# Reshaping a helical minibinder against a Helicobacter DUF3168 protein

A single tyrosine lies on a strand within this binding site, offering an aromatic ring and a hydroxyl group amid largely nonpolar neighbours. It belongs to the target, a DUF3168 domain-containing protein from an unclassified Helicobacter, whose sequence here may be just one domain.

Target sequence: MRISKLIQKFESIFKTLTPLSSPSLTQKGKYYVLEGVSKGQNQTFEADFKVLIAFNSLNKDMAAGLENLDLILQEIQNAQAPDSQTRIIFESLKLSSIHEGLFVYAIDLKMRIAQ

Starting 68-residue minibinder: MSIDEQVHDLHVRVLSAMINEDKEKERETIKAIEEFAKKHPDNHSIKSNAGNIPHLRKLAKNVKKLQQ

The two are predicted to dock like this:
């Protein structure tokens, strides 16, 4: 399976995420990163995605950022088996900060595709 | 430790306690967040941390659903 097809599948499931094009995260937004792909048994693939939700810690921006995070978690809950071949597995949610005042939540997801 | 680092630390601690259902640590950390906000009444980040505790509970509930 081509990596571009894995990315297309992920983007079809999570339509509000933007691929992170820079190694440093300096702007608020909703992003994803493909961190790795591995091959399993029976022609299965497992893709490791990281979803990043970045916002400022200021009063109204924090509330909006947390609401975006709530929506993404609901999308993950609803997308655990988006078709007969695909599974989305939630691994973790962790808070980190890249810059003073910029809050970044990182969600680790696995996408398994049977082919 | 800077004010922003303390806000970040308290935010991480309370959310972790909520997810792990550590009620003693949750209560302790909420109290620390509220006391920090009293010491710094004009700081927007500290006030946001205190004001969003109910939202953090909702977030923790959603995380726990995904872990089941």
């Amino acid at each position: 399976m081509r990596i571009s097809k894995l990315i297309q599948k992920f983007e079809s499931i999570f339509k509000t995420l933007t691929p992170l094009s820079s190694p440093s995260l300096t702007q608020k937004g909703k992003y994803y990163v493909l961190e790795g792909v591995s091959k399993g048994q029976n022609q299965t693939f497992e893709a490791d995605f990281k979803v990043l939700i970045a916002f400022n810690s200021l009063n109204k921006d924090m509330a909006a950022g947390l609401e975006n995070l709530d929506l993404i978690l609901q999308e993950i809950q609803n997308a655990q088996a988006p078709d007969s071949q695909t599974r989305i597995i939630f691994e973790s949610l962790k808070l980190s900060s890249i810059h003073e005042g910029l809050f970044v939540y990182a969600i680790d997801l696995k996408m398994r595709i049977a082919q | 430790m800077s004010i922003d680092e303390q806000v970040h630390d308290l935010h991480v601690r309370v959310l972790s306690a909520m997810i792990n259902e550590d009620k003693e640590k949750e209560r302790e950390t909420i109290k620390a967040i509220e006391e920090f906000a009293k010491k710094h009444p004009d700081n927007h980040s500290i006030k946001s941390n205190a004001g969003n505790i109910p939202h953090l509970r909702k977030l923790a509930k959603n995380v726990k659903k995904l872990q089941q």

All structures and binding outcomes here are computer predictions, not laboratory measurements.

That tyrosine is target Y105. In the starting model it accepted or donated a hydrogen bond with H11 on the binder's first helix, which also lay against target L95. The binder's third helix ran from a target loop at S57 and L58, along a helical face bearing M62, L66 and D70, to a patch formed by L73, I76, Q77 and F90. Both chains have an L66, so ownership matters throughout.

Each step made one or two replacements in the binder and was compared with the working design, the best one up to that point.

## Step 1: H8K+N49M

H8K+N49M improved predicted binding. On the binder's first helix, H8 had rested against target L95 and S97, whereas lysine reached target S96 and hydrogen-bonded to its backbone. On the third helix, M49 only grazed target M62, as the asparagine had. Binder S45 also picked up target F103, while H11, V12 and N52 shed some contacts. The new backbone bond is a plausible contributor, though neither replacement was tried alone. Both entered the working design.

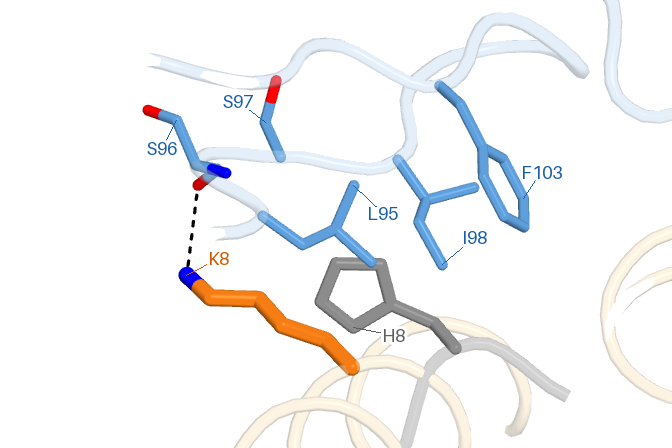
H8K near target L95, S96, S97 and I98, with the old side chain in gray, the new one in orange and target residues in blue. Here and below, any dashes link polar atoms that lie close in one sampled model; the text follows the consensus of the predictions, so the two can differ.

## Step 2: S45H+N52T

With S45H+N52T, predicted binding was essentially unchanged. Histidine kept the serine's hydrogen bond to target S57 and its contact with F103, and extended to I98 and G101. Threonine gave up the asparagine's hydrogen bond to target N59 and shifted from target L66 to M62 and A63. Binder H55 lost its bond to target D70. Gains and losses may have cancelled, and the pair was not kept.

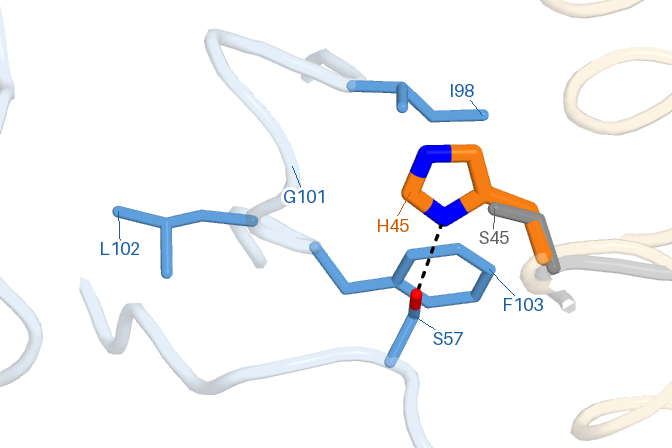
S45H beside target S57, I98, G101 and F103.

## Step 3: L59M+L66W

Computed binding went down sharply with L59M+L66W. Both binder leucines had occupied nonpolar ground, L59 against target L69 and L93, and L66 against target L73, I76, Q77 and F90. The variant could not be placed reliably on the target, so its contacts are unknown. Tryptophan may have been too bulky, but the methionine could also have been responsible.

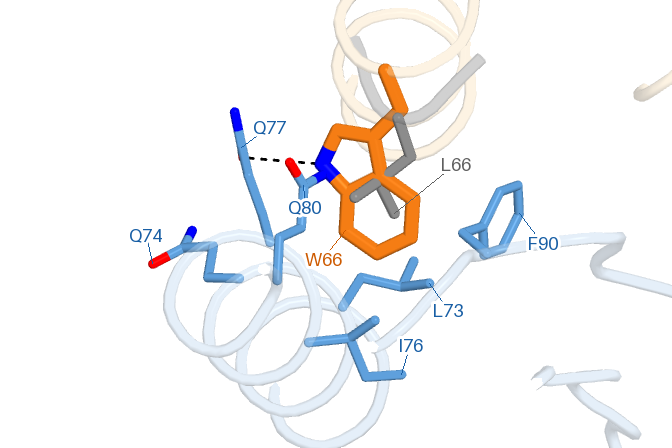
L66W among target L73, I76, Q77 and F90.

## Step 4: D4T+L59V

D4T+L59V brought a large predicted loss. Binder D4 had leaned on target I98, which threonine scarcely reached. Valine at binder position 59 still met target L69 but no longer L93. It is shorter than leucine and branches closer to the backbone, so it probably left part of the space between the target's helix and strand unfilled. The two effects could not be separated.

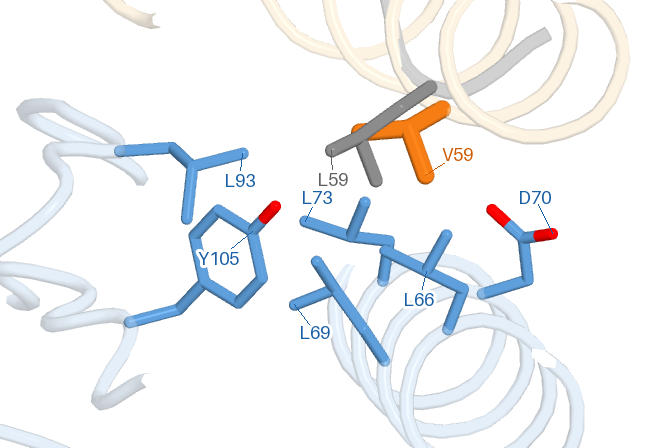
L59V with target L69, L73, L93 and Y105.

## Step 5: H55I

Predicted affinity was lower with H55I. This histidine, on the binder's third helix, had touched target L66 and E67 and hydrogen-bonded to D70. Isoleucine lay against target A63 and L66, with nothing polar to offer either acidic residue. That suggests a preference for a polar side chain here, although the bond to D70 had disappeared in step 2 without a net penalty and may be only part of the reason.

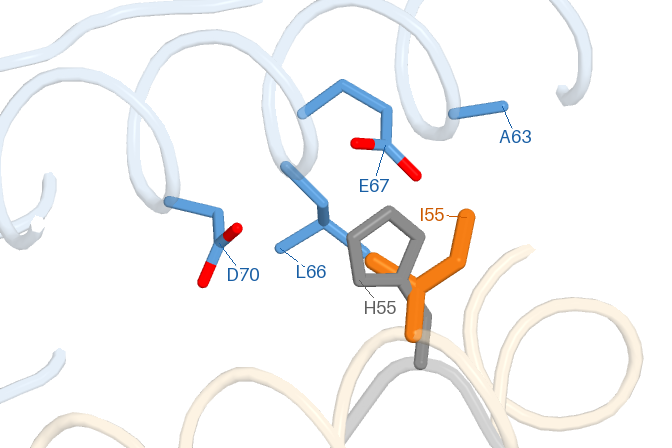
H55I facing target A63, L66, E67 and D70.

## Step 6: K8A+N52I

K8A+N52I greatly reduced predicted binding. Alanine touched target I98 but lacked the lysine's bond to the S96 backbone. Isoleucine contacted target M62 and L66 but could not reproduce the asparagine's bond to target N59. Since that bond had been dispensable in step 2, suspicion falls on the shortened binder residue 8 or on isoleucine's fit, without singling out either.

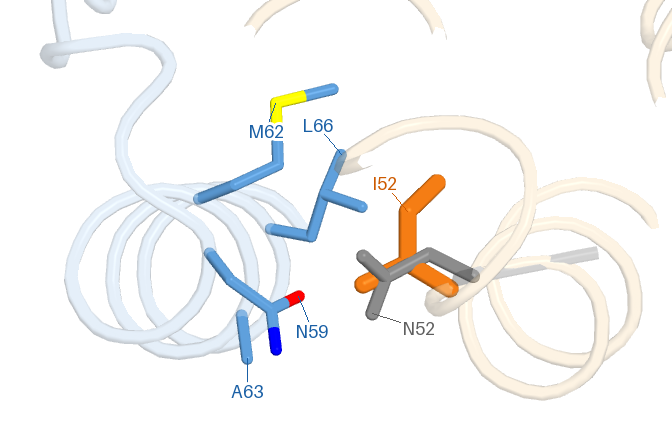
N52I next to target N59, M62, A63 and L66.

## Step 7: H44D

H44D made no appreciable difference to predicted binding. Near the start of the binder's third helix, histidine and aspartate both rested against target L58. This peripheral contact seemed to tolerate a change in size and charge. The working design retained H44.

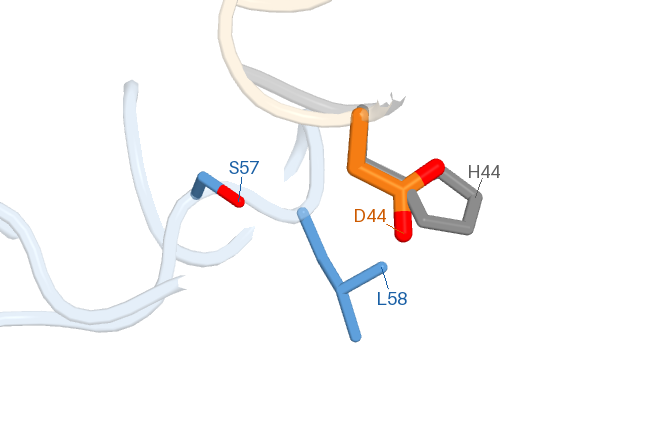
H44D alongside target S57 and L58.

## Step 8: K8D+L66R

For K8D+L66R, predicted affinity was much lower, and no dependable bound arrangement emerged. Aspartate replaced the long binder lysine that had reached the target S96 backbone. Arginine brought a charge to the mostly nonpolar patch around target L73, I76 and F90. Burying a charge there would be costly, but either replacement might have disrupted the complex.

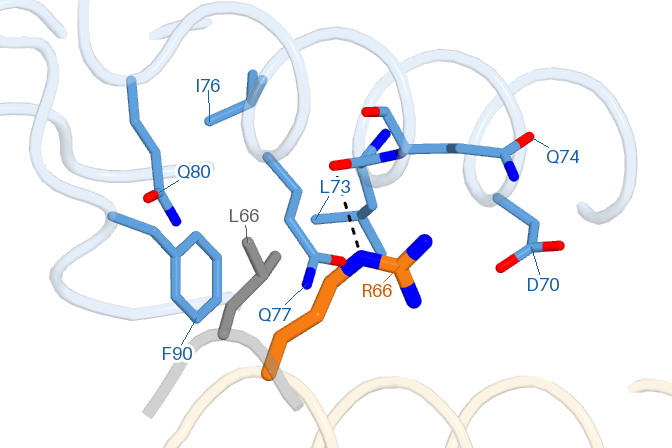
L66R near target L73, I76, Q77 and F90.

## Step 9: E21G

Computed binding stayed level with E21G. The position lies in a binder loop, and neither glutamate nor glycine made lasting contact with the target, which probably explains the indifference. The replacement was not adopted.

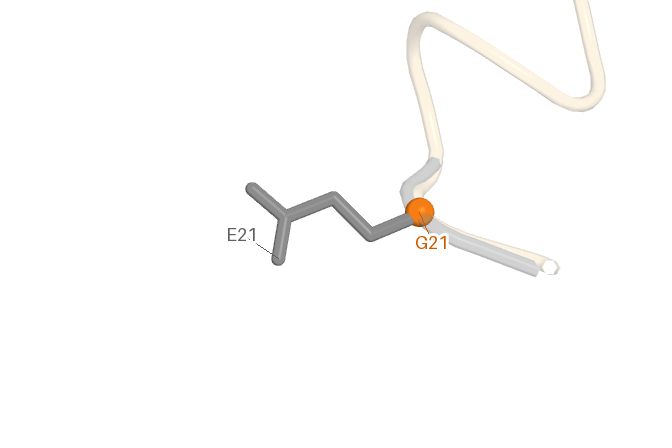
E21G, with no target residue close enough to be drawn.

## Step 10: L66M

L66M left predicted binding about where it was. Methionine preserved the binder leucine's contacts with target I76, Q77 and F90 but not with L73. Elsewhere, binder S45 lost its bond to target S57, H55 left target E67, and N52 shifted from target L66 to M62. A flexible nonpolar side chain of similar volume appeared to be an adequate substitute. Leucine stayed in the working design.

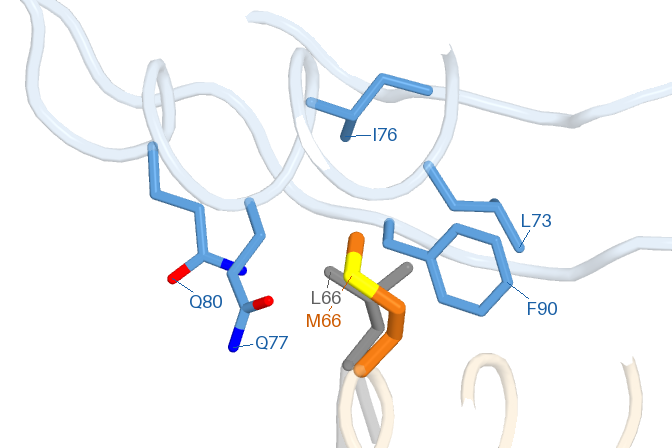
L66M against target L73, I76, Q77 and F90.

## Step 11: N52G+L56T

The result of N52G+L56T was a predicted loss. Both binder residues had covered target L66. Glycine hardly reached it and made no bond to target N59, while threonine had no consistent target contact at all. Binder S45 and S48 also lost hydrogen bonds, to target S57 and the N59 backbone respectively. Uncovering the target leucine is a likely cause, and glycine may have loosened the helix as well.

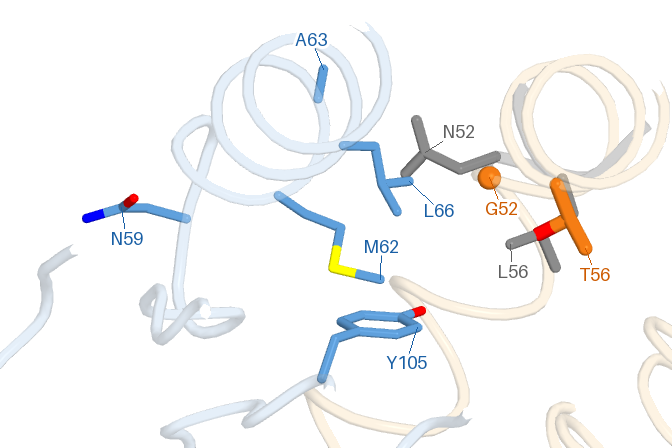
N52G+L56T around target N59, M62, A63 and L66.

## Step 12: D4V+K65Q

Computed binding went down with D4V+K65Q. Valine only brushed target I98, which the aspartate had contacted more fully, and binder position 65 remained at the fringe of target Q77. Farther away, binder S45 and H55 lost their hydrogen bonds to target S57 and D70. The small local changes do not readily explain the result.

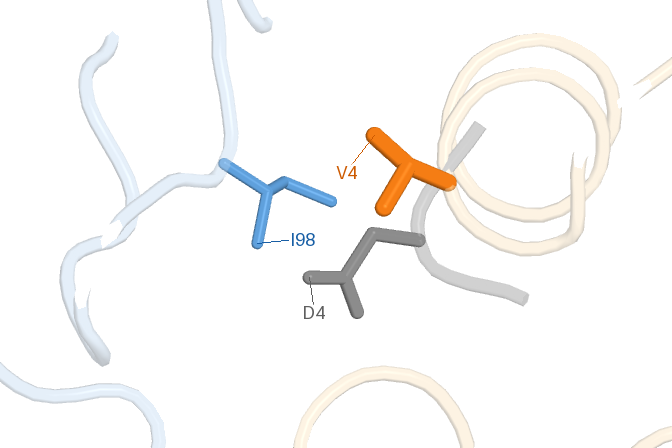
D4V beside target I98.

## Step 13: K8Y+N62S

Predicted binding was effectively unchanged by K8Y+N62S. Tyrosine lay against target L95 and hydrogen-bonded to its backbone, replacing the lysine's bond to S96. Serine kept the binder asparagine's bond to target D70 and contact with L73. Binder D4 left target I98, and H55 lost its bond to D70. Position 8 apparently did not need a positive charge when another long side chain could reach the strand. Neither replacement was carried forward.

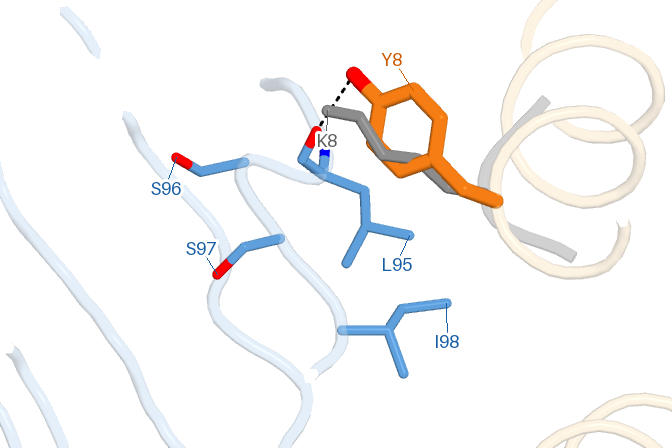
K8Y along target L95, S96, S97 and I98.

## Step 14: D4W+L66S

D4W+L66S caused a steep predicted loss, leaving the binder's position on the target uncertain. Tryptophan added bulk where binder D4 had met target I98. Serine is too small and polar to cover target L73, I76 and F90 as leucine had. Vacating that patch is a reasonable explanation, though the tryptophan's share is unknown.

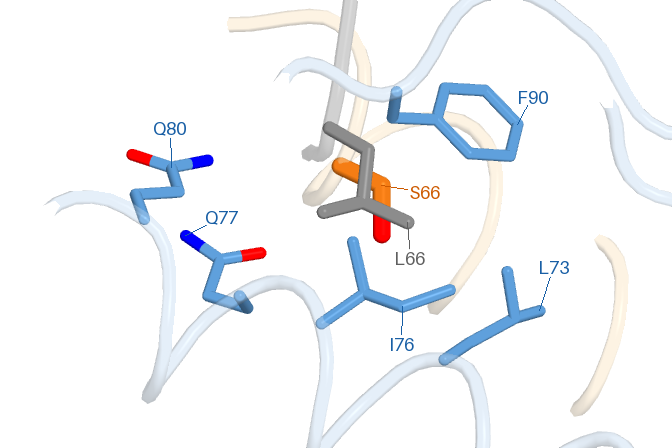
L66S opposite target L73, I76, Q77 and F90.

## Step 15: K65Q+L66F

With K65Q+L66F, predicted affinity was lower. Phenylalanine touched the same target residues as the binder leucine, namely L73, I76, Q77 and F90, and glutamine stayed marginal to Q77. The contacts therefore offer no explanation. A rigid ring may fit less well, but K65Q was also present in the predicted loss at step 12 and cannot be dismissed.

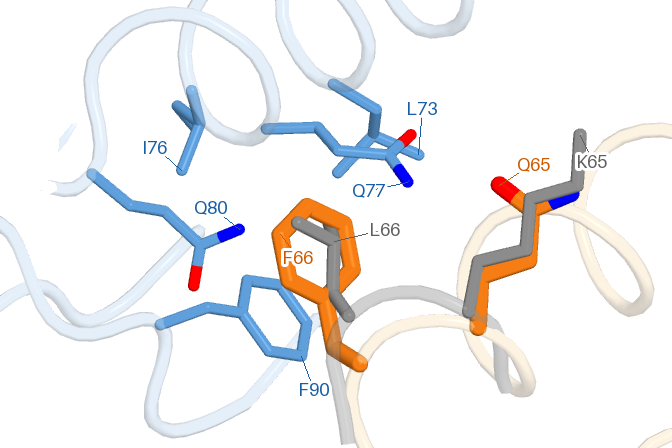
K65Q+L66F by target L73, I76, Q77 and F90.

## Step 16: L59A

L59A alone reduced predicted binding by a wide margin. Where the binder leucine had sat against target L69 and L93, alanine merely skimmed L69, D70 and L73. Binder H55 also lost its contact with target E67 and its bond to D70. This isolated the importance of position 59 and, in line with the valine in step 4, suggested that the side chain must fill the space toward target L93.

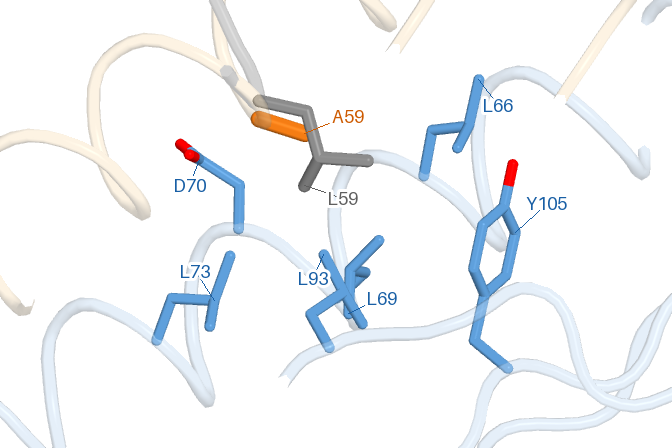
L59A among target L69, D70, L73 and L93.

## Step 17: K8R+G51M

K8R+G51M produced a predicted gain. Arginine gave up the lysine's bond to the target S96 backbone and lay across L95 and I98. On the binder's third helix, methionine reached target N59 from a position where glycine had made no regular contact, while H55 left target E67. Broader coverage may have helped, as may methionine's greater tendency to form a helix. The credit could not be divided, and both joined the working design.

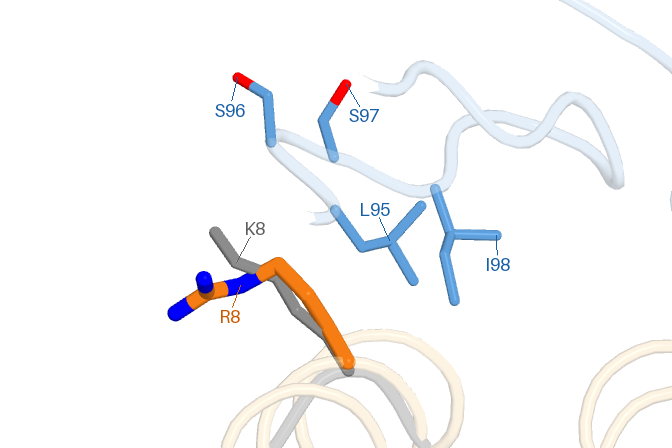
K8R over target L95, S96, S97 and I98.

## Step 18: H11D

Predicted binding improved with H11D. Like the histidine, aspartate touched target L95 and Y105 and hydrogen-bonded to the tyrosine. Elsewhere, binder V12 met target K94, M49 met F103, and H55 regained E67. A carboxylate is a good acceptor for a tyrosine hydroxyl, and the smaller side chain may have let the helices settle closer, but the unchanged local contacts leave this an inference. The replacement was kept.

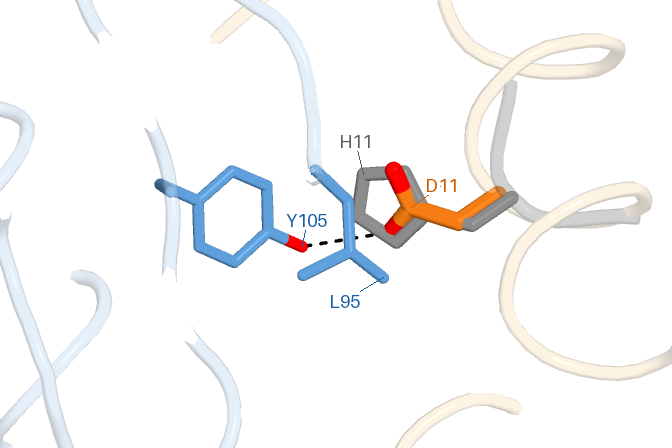
H11D with target L95 and Y105.

## The resulting design

The best design overall carried H8R+H11D+N49M+G51M. Its predicted binding was far better than that of the starting design, and its interface was modelled with confidence. In this model, binder R8 hydrogen-bonded to the backbone of target L95, despite lying near the like charge of target K94.

Final sequence: MSIDEQVRDLDVRVLSAMINEDKEKERETIKAIEEFAKKHPDNHSIKSMAMNIPHLRKLAKNVKKLQQ

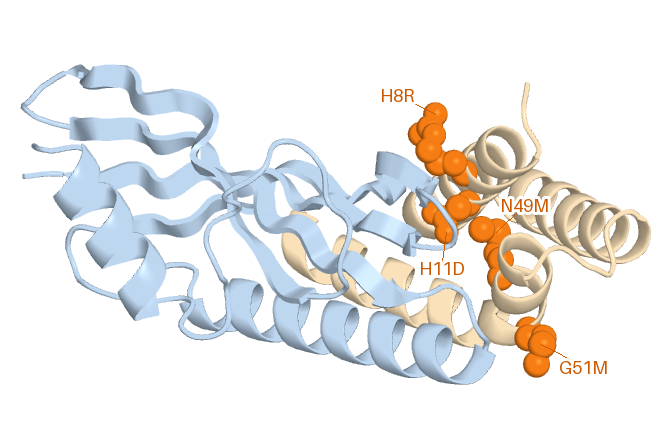
The whole final complex, with the target in pale blue, the binder in pale orange and side chains that differ from the start as orange spheres.

## What this target wants from a binder

The predictions favor two nonpolar anchors on the binder's third helix. Position 59 did best as leucine, beside target L69. Position 66 suited leucine or methionine against target I76, Q77 and F90. Between them, binder V63 covered target F90 and L93, though it was never varied.

Around those anchors, the models favor histidine at binder position 55, facing target E67 and D70, and side chains at 52 and 56 that cover target L66. Methionines at binder positions 49 and 51 came with predicted gains, but only in pairs. On the first helix, the preference was for aspartate at 11, bonded to target Y105, and a long side chain capable of hydrogen bonding at 8, along the target strand from L95 to I98. Binder positions 21 and 44 tolerated the replacements tried.

The clearest things to avoid, on these predictions, are shrinking binder L59 and making H55 nonpolar. Aromatic, charged or small polar residues at binder position 66, short ones at 8, and replacements of D4 or K65 also accompanied predicted losses, although each was tested only alongside another change.